Variants of a minibinder against a YokE-like PH domain-containing protein

The target is a bacterial YokE-like PH domain-containing protein.

Target sequence: MSNCSVCSVKLKFMNTPTFGAGKLNDGSVICTSCYKKINKINPSIAFKLKKHSLTDIQNLLQEKEETDSSINEKLYEIKAEIKSLNLSNVSTFFGRKEINELPQILAENEKIDHIIQGTYNNGNGILVSTNRRLVFIDKGMIYGLKVEDFPLEKISSIQYETGLILGKVKIHTSGNIASIDNVEKASSRIFAEFVRNKLSKPKEPIAQNSQEPNVLEQIEKLGKLKDSGILTEAEFSEQKAKLLEKL

Starting binder sequence: SVEELLKRVDRLYDRAIKYGDFPNDDARDTLKFNFDFFKKQIRANAGSPAFIKLAEGIYDGYWKEFIEEL

Modelled complex:
Amino acid sequence: MSNCSVCSVKLKFMNTPTFGAGKLNDGSVICTSCYKKINKINPSIAFKLKKHSLTDIQNLLQEKEETDSSINEKLYEIKAEIKSLNLSNVSTFFGRKEINELPQILAENEKIDHIIQGTYNNGNGILVSTNRRLVFIDKGMIYGLKVEDFPLEKISSIQYETGLILGKVKIHTSGNIASIDNVEKASSRIFAEFVRNKLSKPKEPIAQNSQEPNVLEQIEKLGKLKDSGILTEAEFSEQKAKLLEKL
Amino acid sequence: SVEELLKRVDRLYDRAIKYGDFPNDDARDTLKFNFDFFKKQIRANAGSPAFIKLAEGIYDGYWKEFIEEL
Repeated sequence: MSNCSVCSVKLKFMNTPTFGAGKLNDGSVICTSCYKKINKINPSIAFKLKKHSLTDIQNLLQEKEETDSSINEKLYEIKAEIKSLNLSNVSTFFGRKEINELPQILAENEKIDHIIQGTYNNGNGILVSTNRRLVFIDKGMIYGLKVEDFPLEKISSIQYETGLILGKVKIHTSGNIASIDNVEKASSRIFAEFVRNKLSKPKEPIAQNSQEPNVLEQIEKLGKLKDSGILTEAEFSEQKAKLLEKL
Repeated sequence: SVEELLKRVDRLYDRAIKYGDFPNDDARDTLKFNFDFFKKQIRANAGSPAFIKLAEGIYDGYWKEFIEEL
């Protein structure tokens, strides 16, 4: 009996996609468990599986595994970083699902220096202060992830307002005011004062690895691939044109 | 009929869940995924008698394999 070409499980009725949906371009067959993994990563590839080679699928799955491992390492480092801030109630932040999104939201050299919880645009989430920006992150169960940036250089002022129990943080940008509501009272004051002090200081130079590779470097790499025979002239010209549109 | 085929598929699924030997929850979820996909294709192609005949043949094959693995 045949086995899944990816995970080697013995293929049976109950673990094989129907209607040949698990068949690759060379006739290789994958089990439904592997098909589900591919579908979660890229539904378009899963839908057109028979147009892809086993090597394509193995590379897709390997790239996902490497990305997931890298994300988990970054998450561990971010949680350690947050703990090192010695903020009150820091353990309540680790229960928030928005924390798990930080590895994919923060740039490589972006450092967290303060966090609060609050409400923005009727969404409950976290407001994170970094060396580059304030960012509000809200992960809903239905509509997914919302991220709104406030780059430090575009913030004209930051204010707080307090009531009896709760406070607000107001971020003033060019003609706009963003209000983070329902913040714990002391946290609203401390966060606003911290960020205000940060805005009045010169930004320290940092090594930034969050930038995309230079477009010219990417074009040079494409040229080397063409010269080595990996890309055709047509493929090179197409990709070069796409990169130049980014300029 | 298409509705009759879908009822047969549902009954096969229920029996496979009840009497099947599943080593873990992923195996059970995988079976559900397969049956949901099968039903989805049947509904999407309900207007094609040739497709429905193919689907009936697949159902019969899967029923036979289910019985043999008991």

Every structure and every effect on binding described here is predicted by computation, and none is measured.

The first variant makes the change Y62E in helix 3 of the binder, where the tyrosine rests against target F13 and T18. It underperforms the starting design in silico and is dropped. The model cannot place this binder reliably, so there are no new contacts to read. A charged carboxylate is probably a poor substitute for a ring beside the nonpolar side chain of target F13.

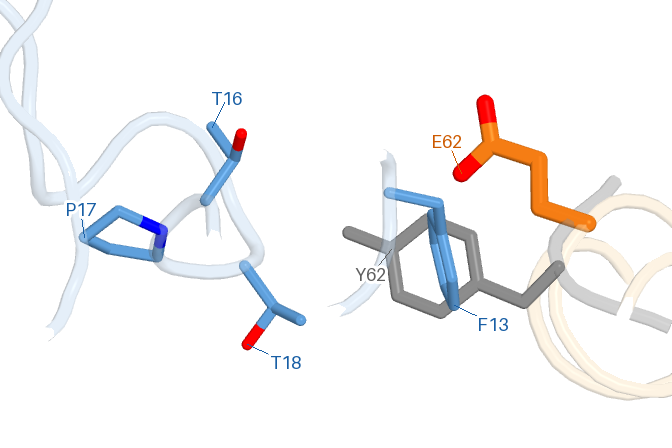
Binder change Y62E near target F13, T16, P17 and T18, with the old side chain in gray, the new one in orange and target residues in blue. In every panel, a dashed line is a polar contact in that particular model; the text follows the consensus of the predictions, so the two can differ.

D26E lengthens an acidic side chain in binder helix 2 that forms a salt bridge with target K36. Predicted binding is essentially unchanged, and the starting design remains the current lead. The glutamate only grazes target S33 and K36, and binder F38 loses its contact with target T18. Since the salt bridge disappears at no clear cost, it seems to contribute little, as is common for ion pairs exposed to water.

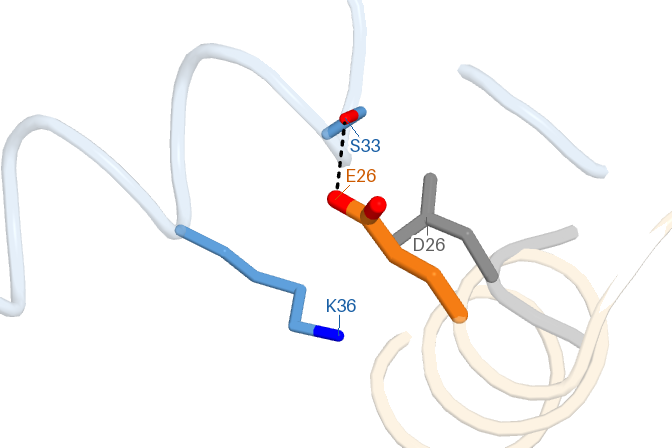
Binder change D26E beside target S33 and K36.

T30F puts an aromatic ring in binder helix 2, in place of a small polar residue that lies against target T32. The change is predicted to destabilize the complex and is not kept. No dependable binding arrangement emerges. One plausible explanation is that the helix runs too close to the target here to leave room for phenylalanine.

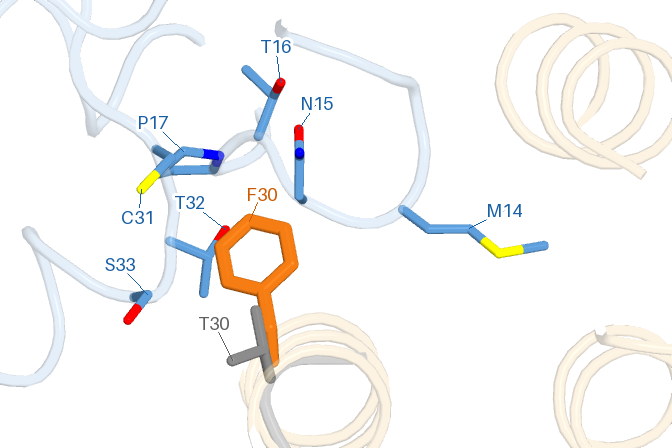
Binder change T30F, overlaid on the earlier design's pose, with target M14, N15, T16, P17, C31, T32 and S33.

F37M exchanges a ring in binder helix 2, in contact with target A21, for a flexible nonpolar chain. The modelled interface improves, and this variant becomes the current lead. The methionine meets target P17 and Y35. Elsewhere, binder F35 gains contact with target M14, and binder Q41 forms hydrogen bonds to both the backbone and the side chain of target T18. These gains on either side of position 37 suggest that a more pliable residue lets the helix settle better against the target.

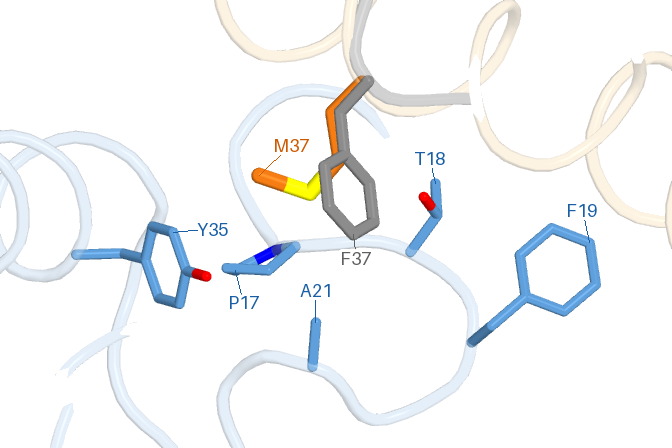
Binder change F37M among target P17, T18, F19, A21 and Y35.

F35V shrinks the binder helix 2 residue that now touches target M14. This variant is much less likely to bind, by the model, so F35 stays. Valine keeps no consistent contact with the target. Binder T30 picks up target N15 but loses target S33 and a hydrogen bond to target K36, while binder M37 comes away from target P17. Valine is probably too short to reach target M14, and its branched shape, which is less suited to helices, may also disturb the neighbouring contacts.

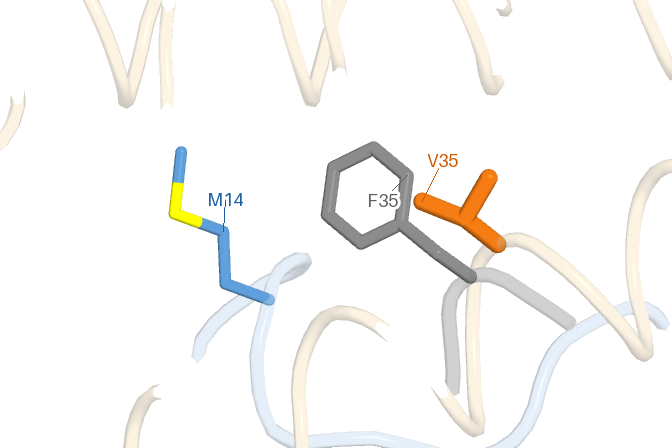
Binder change F35V next to target M14.

M37L and L54E come together in the next variant. In the current lead, binder M37 in helix 2 contacts target P17 and Y35, and binder L54 in helix 3 only brushes target F19. The pair is expected to enhance affinity, and both changes are carried forward. Binder L37 keeps target P17 but not Y35, binder E54 lies against target F19, and binder Y62 regains contact with target T18. Leucine may offer a nonpolar surface with less flexibility to lose, while glutamate could lay its methylene groups on the ring and leave its charge in water. Neither change is tested alone, so the gain belongs to the pair.

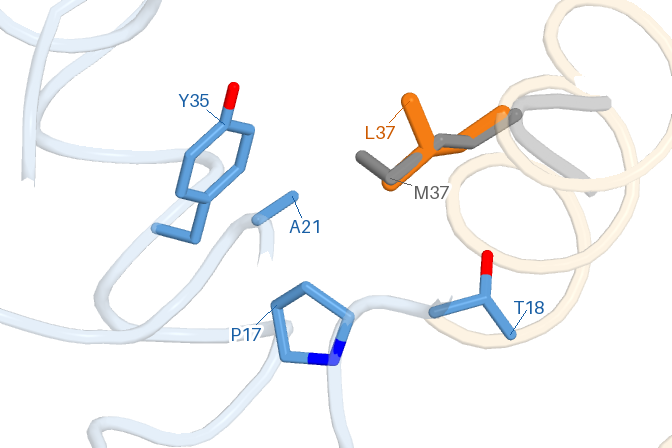
Binder change M37L with target P17, T18, A21 and Y35.

F35L replaces the binder helix 2 phenylalanine that contacts target M14 with a medium-sized aliphatic residue. It underperforms the current lead in silico and is set aside. Like valine, leucine has no lasting contact with the target, and a new contact between binder F66 and target M14 does not make up for it. Being nonpolar seems insufficient at position 35, where the reach and flat face of phenylalanine probably matter.

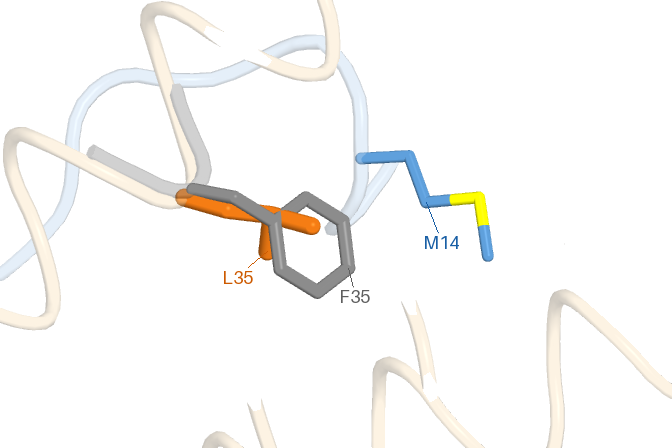
Binder change F35L next to target M14.

F33S puts a small polar residue in binder helix 2, where the phenylalanine spans target T32, Y35, K36 and N39. The change is predicted to destabilize the complex severely, and the current lead stands. The model finds no trustworthy placement for the variant. The ring covers a broad patch of a target helix, and serine presumably has too little nonpolar surface to replace it.

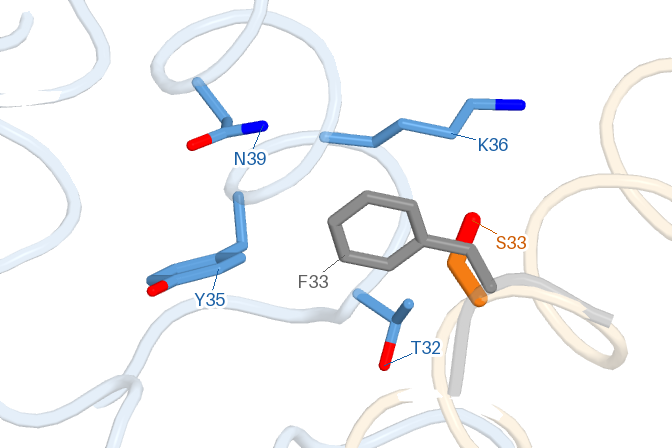
Binder change F33S, overlaid on the earlier design's pose, with target T32, Y35, K36 and N39.

F38W enlarges the binder helix 2 ring that sits against target T18 and F19. It is expected to reduce affinity sharply and is discarded. The binder's position on the target becomes uncertain, so contacts cannot show the cause. A likely reading is that phenylalanine already fills the available space and the wider indole does not fit.

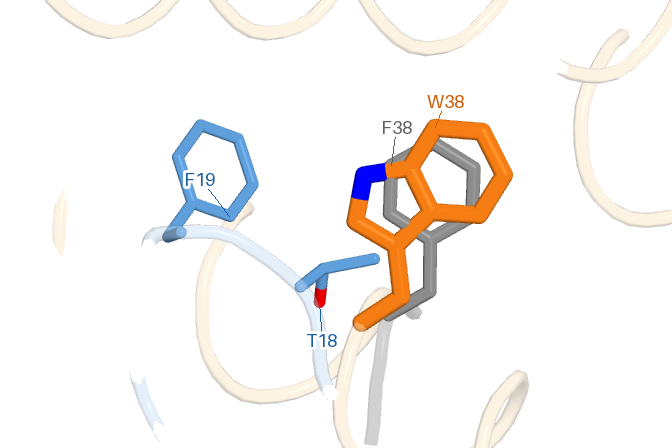
Binder change F38W beside target T18 and F19.

I58W and G61F add two aromatic residues to binder helix 3, where I58 contacts target F19 and G61 lies just within reach of target F13. The variant is far less likely to bind, by the model, and neither change is kept. It yields no reliable model of the complex. The added bulk may crowd the target loop that carries both phenylalanines, but either change or both could be responsible.

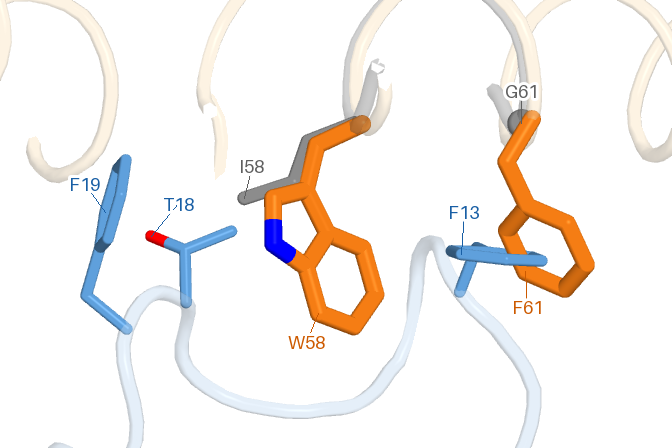
Binder changes I58W and G61F, overlaid on the earlier design's pose, with target F13, T18 and F19.

N34S and F35Y alter adjacent residues in binder helix 2. Binder N34 forms hydrogen bonds to the backbone of target M14 and T16, and it both touches and hydrogen-bonds to target T32. Binder F35 leans on target M14. The modelled interface deteriorates greatly, and the current lead is retained. The serine makes only glancing contact with target M14 and T32, without the hydrogen bonds, and the tyrosine hardly reaches target M14. Binder L31 loses target M14 and binder Y62 loses target T18, although binder F66 and I58, respectively, pick up those residues. Serine is probably too short to bridge the asparagine's partners, but its effect cannot be separated from that of the tyrosine.

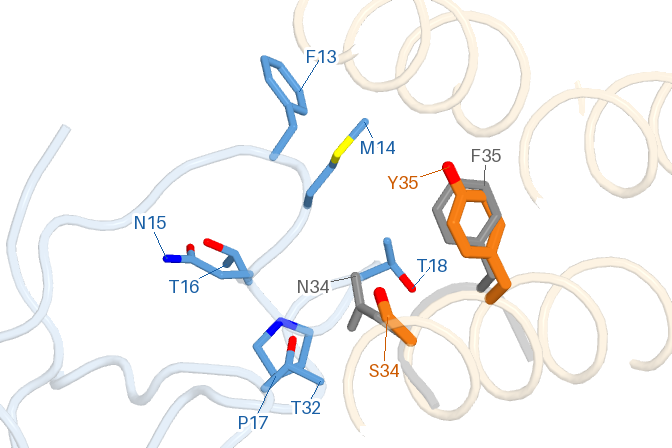
Binder changes N34S and F35Y with target F13 through T18 and T32.

N34V changes the same binder asparagine alone, swapping the amide that bonds to target M14, T16 and T32 for a branched hydrocarbon. It underperforms in silico by a wide margin and is dropped. The model does not settle on a binding geometry. A valine side chain cannot form hydrogen bonds, so it would likely cover polar groups of the target without giving them a partner.

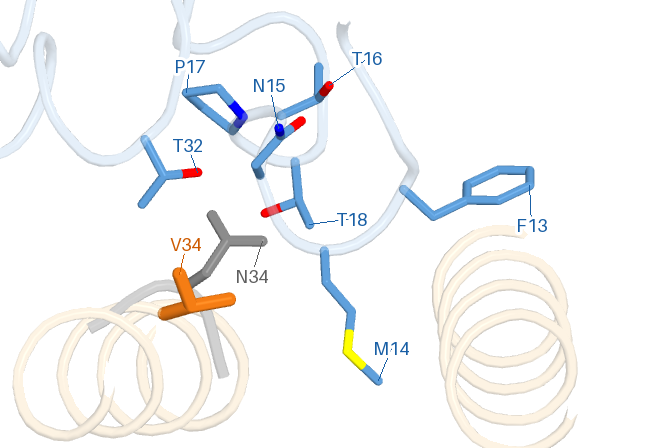
Binder change N34V with target F13 through T18 and T32.

N34D keeps the shape of that binder side chain but presents a carboxylate to target M14, T16 and T32. The change is predicted to destabilize the complex strongly, so N34 stays. Again there is no credible placement to inspect. Aspartate can accept hydrogen bonds but cannot ordinarily donate them from its side chain, and its charge is costly to bury. Taken with serine and valine, this suggests that the site needs both the reach of asparagine and its neutral pairing of donor and acceptor.

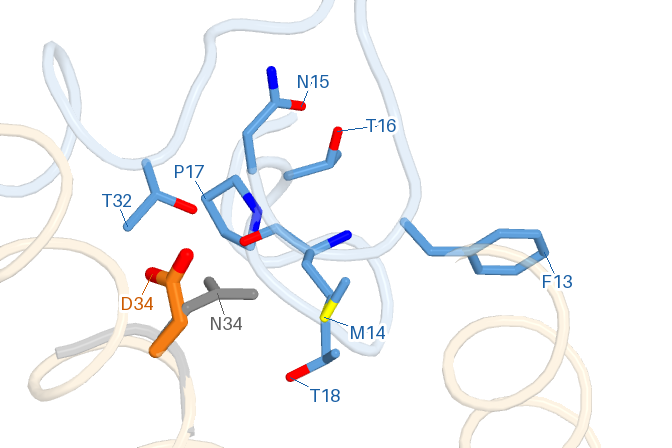
Binder change N34D, overlaid on the earlier design's pose, with target F13 through T18 and T32.

Y62M replaces the binder helix 3 tyrosine, which in the current lead touches target F13, M14 and T18. The variant is more likely to bind, by the model, and becomes the current lead. Methionine keeps target F13 and M14 and gives up T18. Binder L12, in helix 1, and binder F66 both gain contact with target M14, while binder E65 stops resting against it. A slim, flexible, nonpolar chain may let the binder close more snugly around target M14. A preference for nonpolar character here would also fit the earlier result with glutamate.

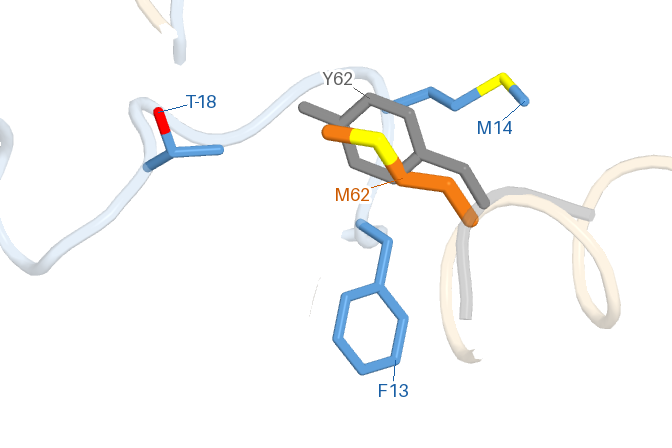
Binder change Y62M among target F13, M14 and T18.

I58V and M62Y are combined in binder helix 3, shortening the isoleucine that contacts target F19 and restoring tyrosine where methionine meets target F13 and M14. Together they are expected to reduce affinity greatly, and neither is adopted. The valine still touches target F19, and the tyrosine contacts target F13, M14 and T18 as before. Binder L12 and F66 lose target M14, and binder E65 returns to it. The reversal at position 62 plausibly explains part of the loss. Because the drop is larger than the earlier gain from Y62M, the smaller valine probably costs something too, although its contacts do not show why.

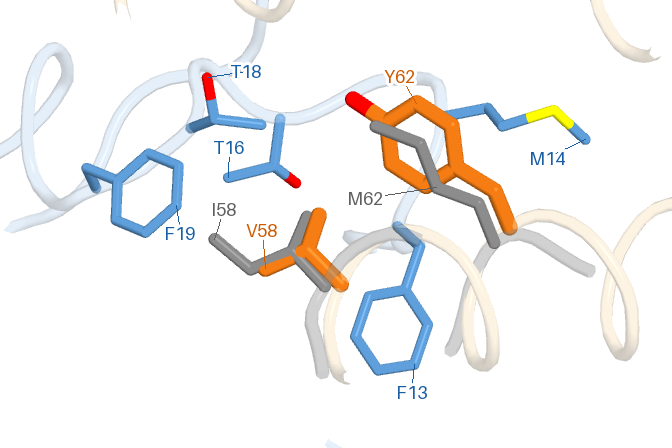
Binder changes M62Y and I58V with target F13, M14, T16, T18 and F19.

F51V puts a smaller nonpolar residue in binder helix 3, where the ring lies against target F19. The variant performs about the same in silico, and the current lead keeps F51. Valine still reaches target F19, while binder F35 loses its contact with target M14. Position 51 apparently does not need a ring. Losing the binder F35 contact has no clear cost here, which suggests that the penalties for replacing F35 involve more than that contact alone.

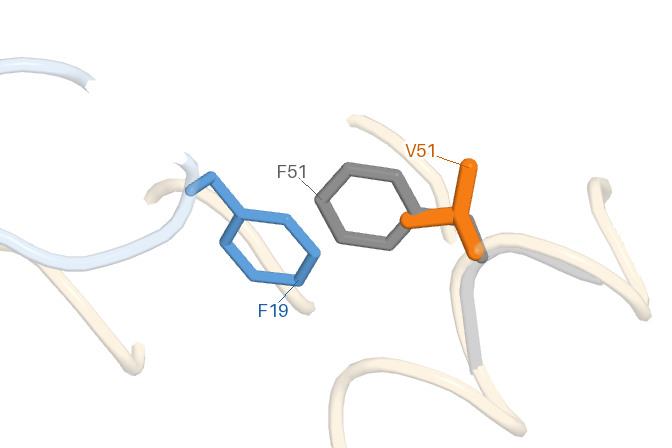
Binder change F51V beside target F19, with the old binder overlaid on the new pose.

The best design of the series carries F37L, L54E and Y62M relative to the start. By the model it is far more likely to bind than the starting design, and its interface is predicted with confidence.

Final binder sequence: SVEELLKRVDRLYDRAIKYGDFPNDDARDTLKFNFDLFKKQIRANAGSPAFIKEAEGIYDGMWKEFIEEL

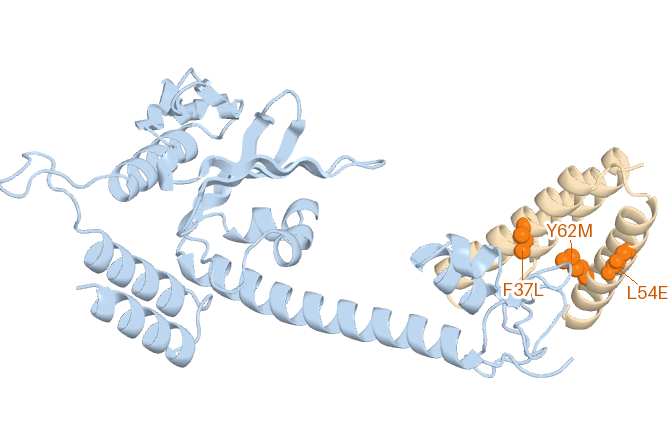
The whole final complex, with the target in pale blue, the binder in pale orange and the side chains that differ from the start as orange spheres.

The predictions favor a binder that fits nonpolar side chains around the target loop from K12 to F19 and also covers the target helix from T32 to N39. At the centre, they favor asparagine at binder position 34, which links the backbone of target M14 and T16 with target T32 through hydrogen bonds. Around it they favor phenylalanine at binder position 33 against the target helix, at 35 beside target M14, and at 38 against target T18 and F19.

Nonaromatic, nonpolar residues do best among those tried at binder positions 37 and 62. Methionine suits position 37 beside target P17, as does leucine when paired with binder E54, and methionine suits position 62 beside target F13 and M14. Isoleucine appears worth keeping at binder position 58, against target F19. The final model also has hydrogen bonds from binder Q41 to target T18, from binder T30 to target K36 and from binder E65 to the backbone of target F13 and M14, plus a salt bridge from binder E69 to target K12, though no variant isolates the value of these bonds. Binder positions 26 and 51 are more forgiving, accepting glutamate and valine respectively.

The predictions argue against replacing binder N34, even with aspartate, and against shrinking binder F33 or F35. They also disfavor a negative charge at binder position 62 and extra bulk at 30, at 38, or at 58 and 61 together. Against this target, the model appears to reward a close match of shape and hydrogen bonding more than sheer hydrophobic size.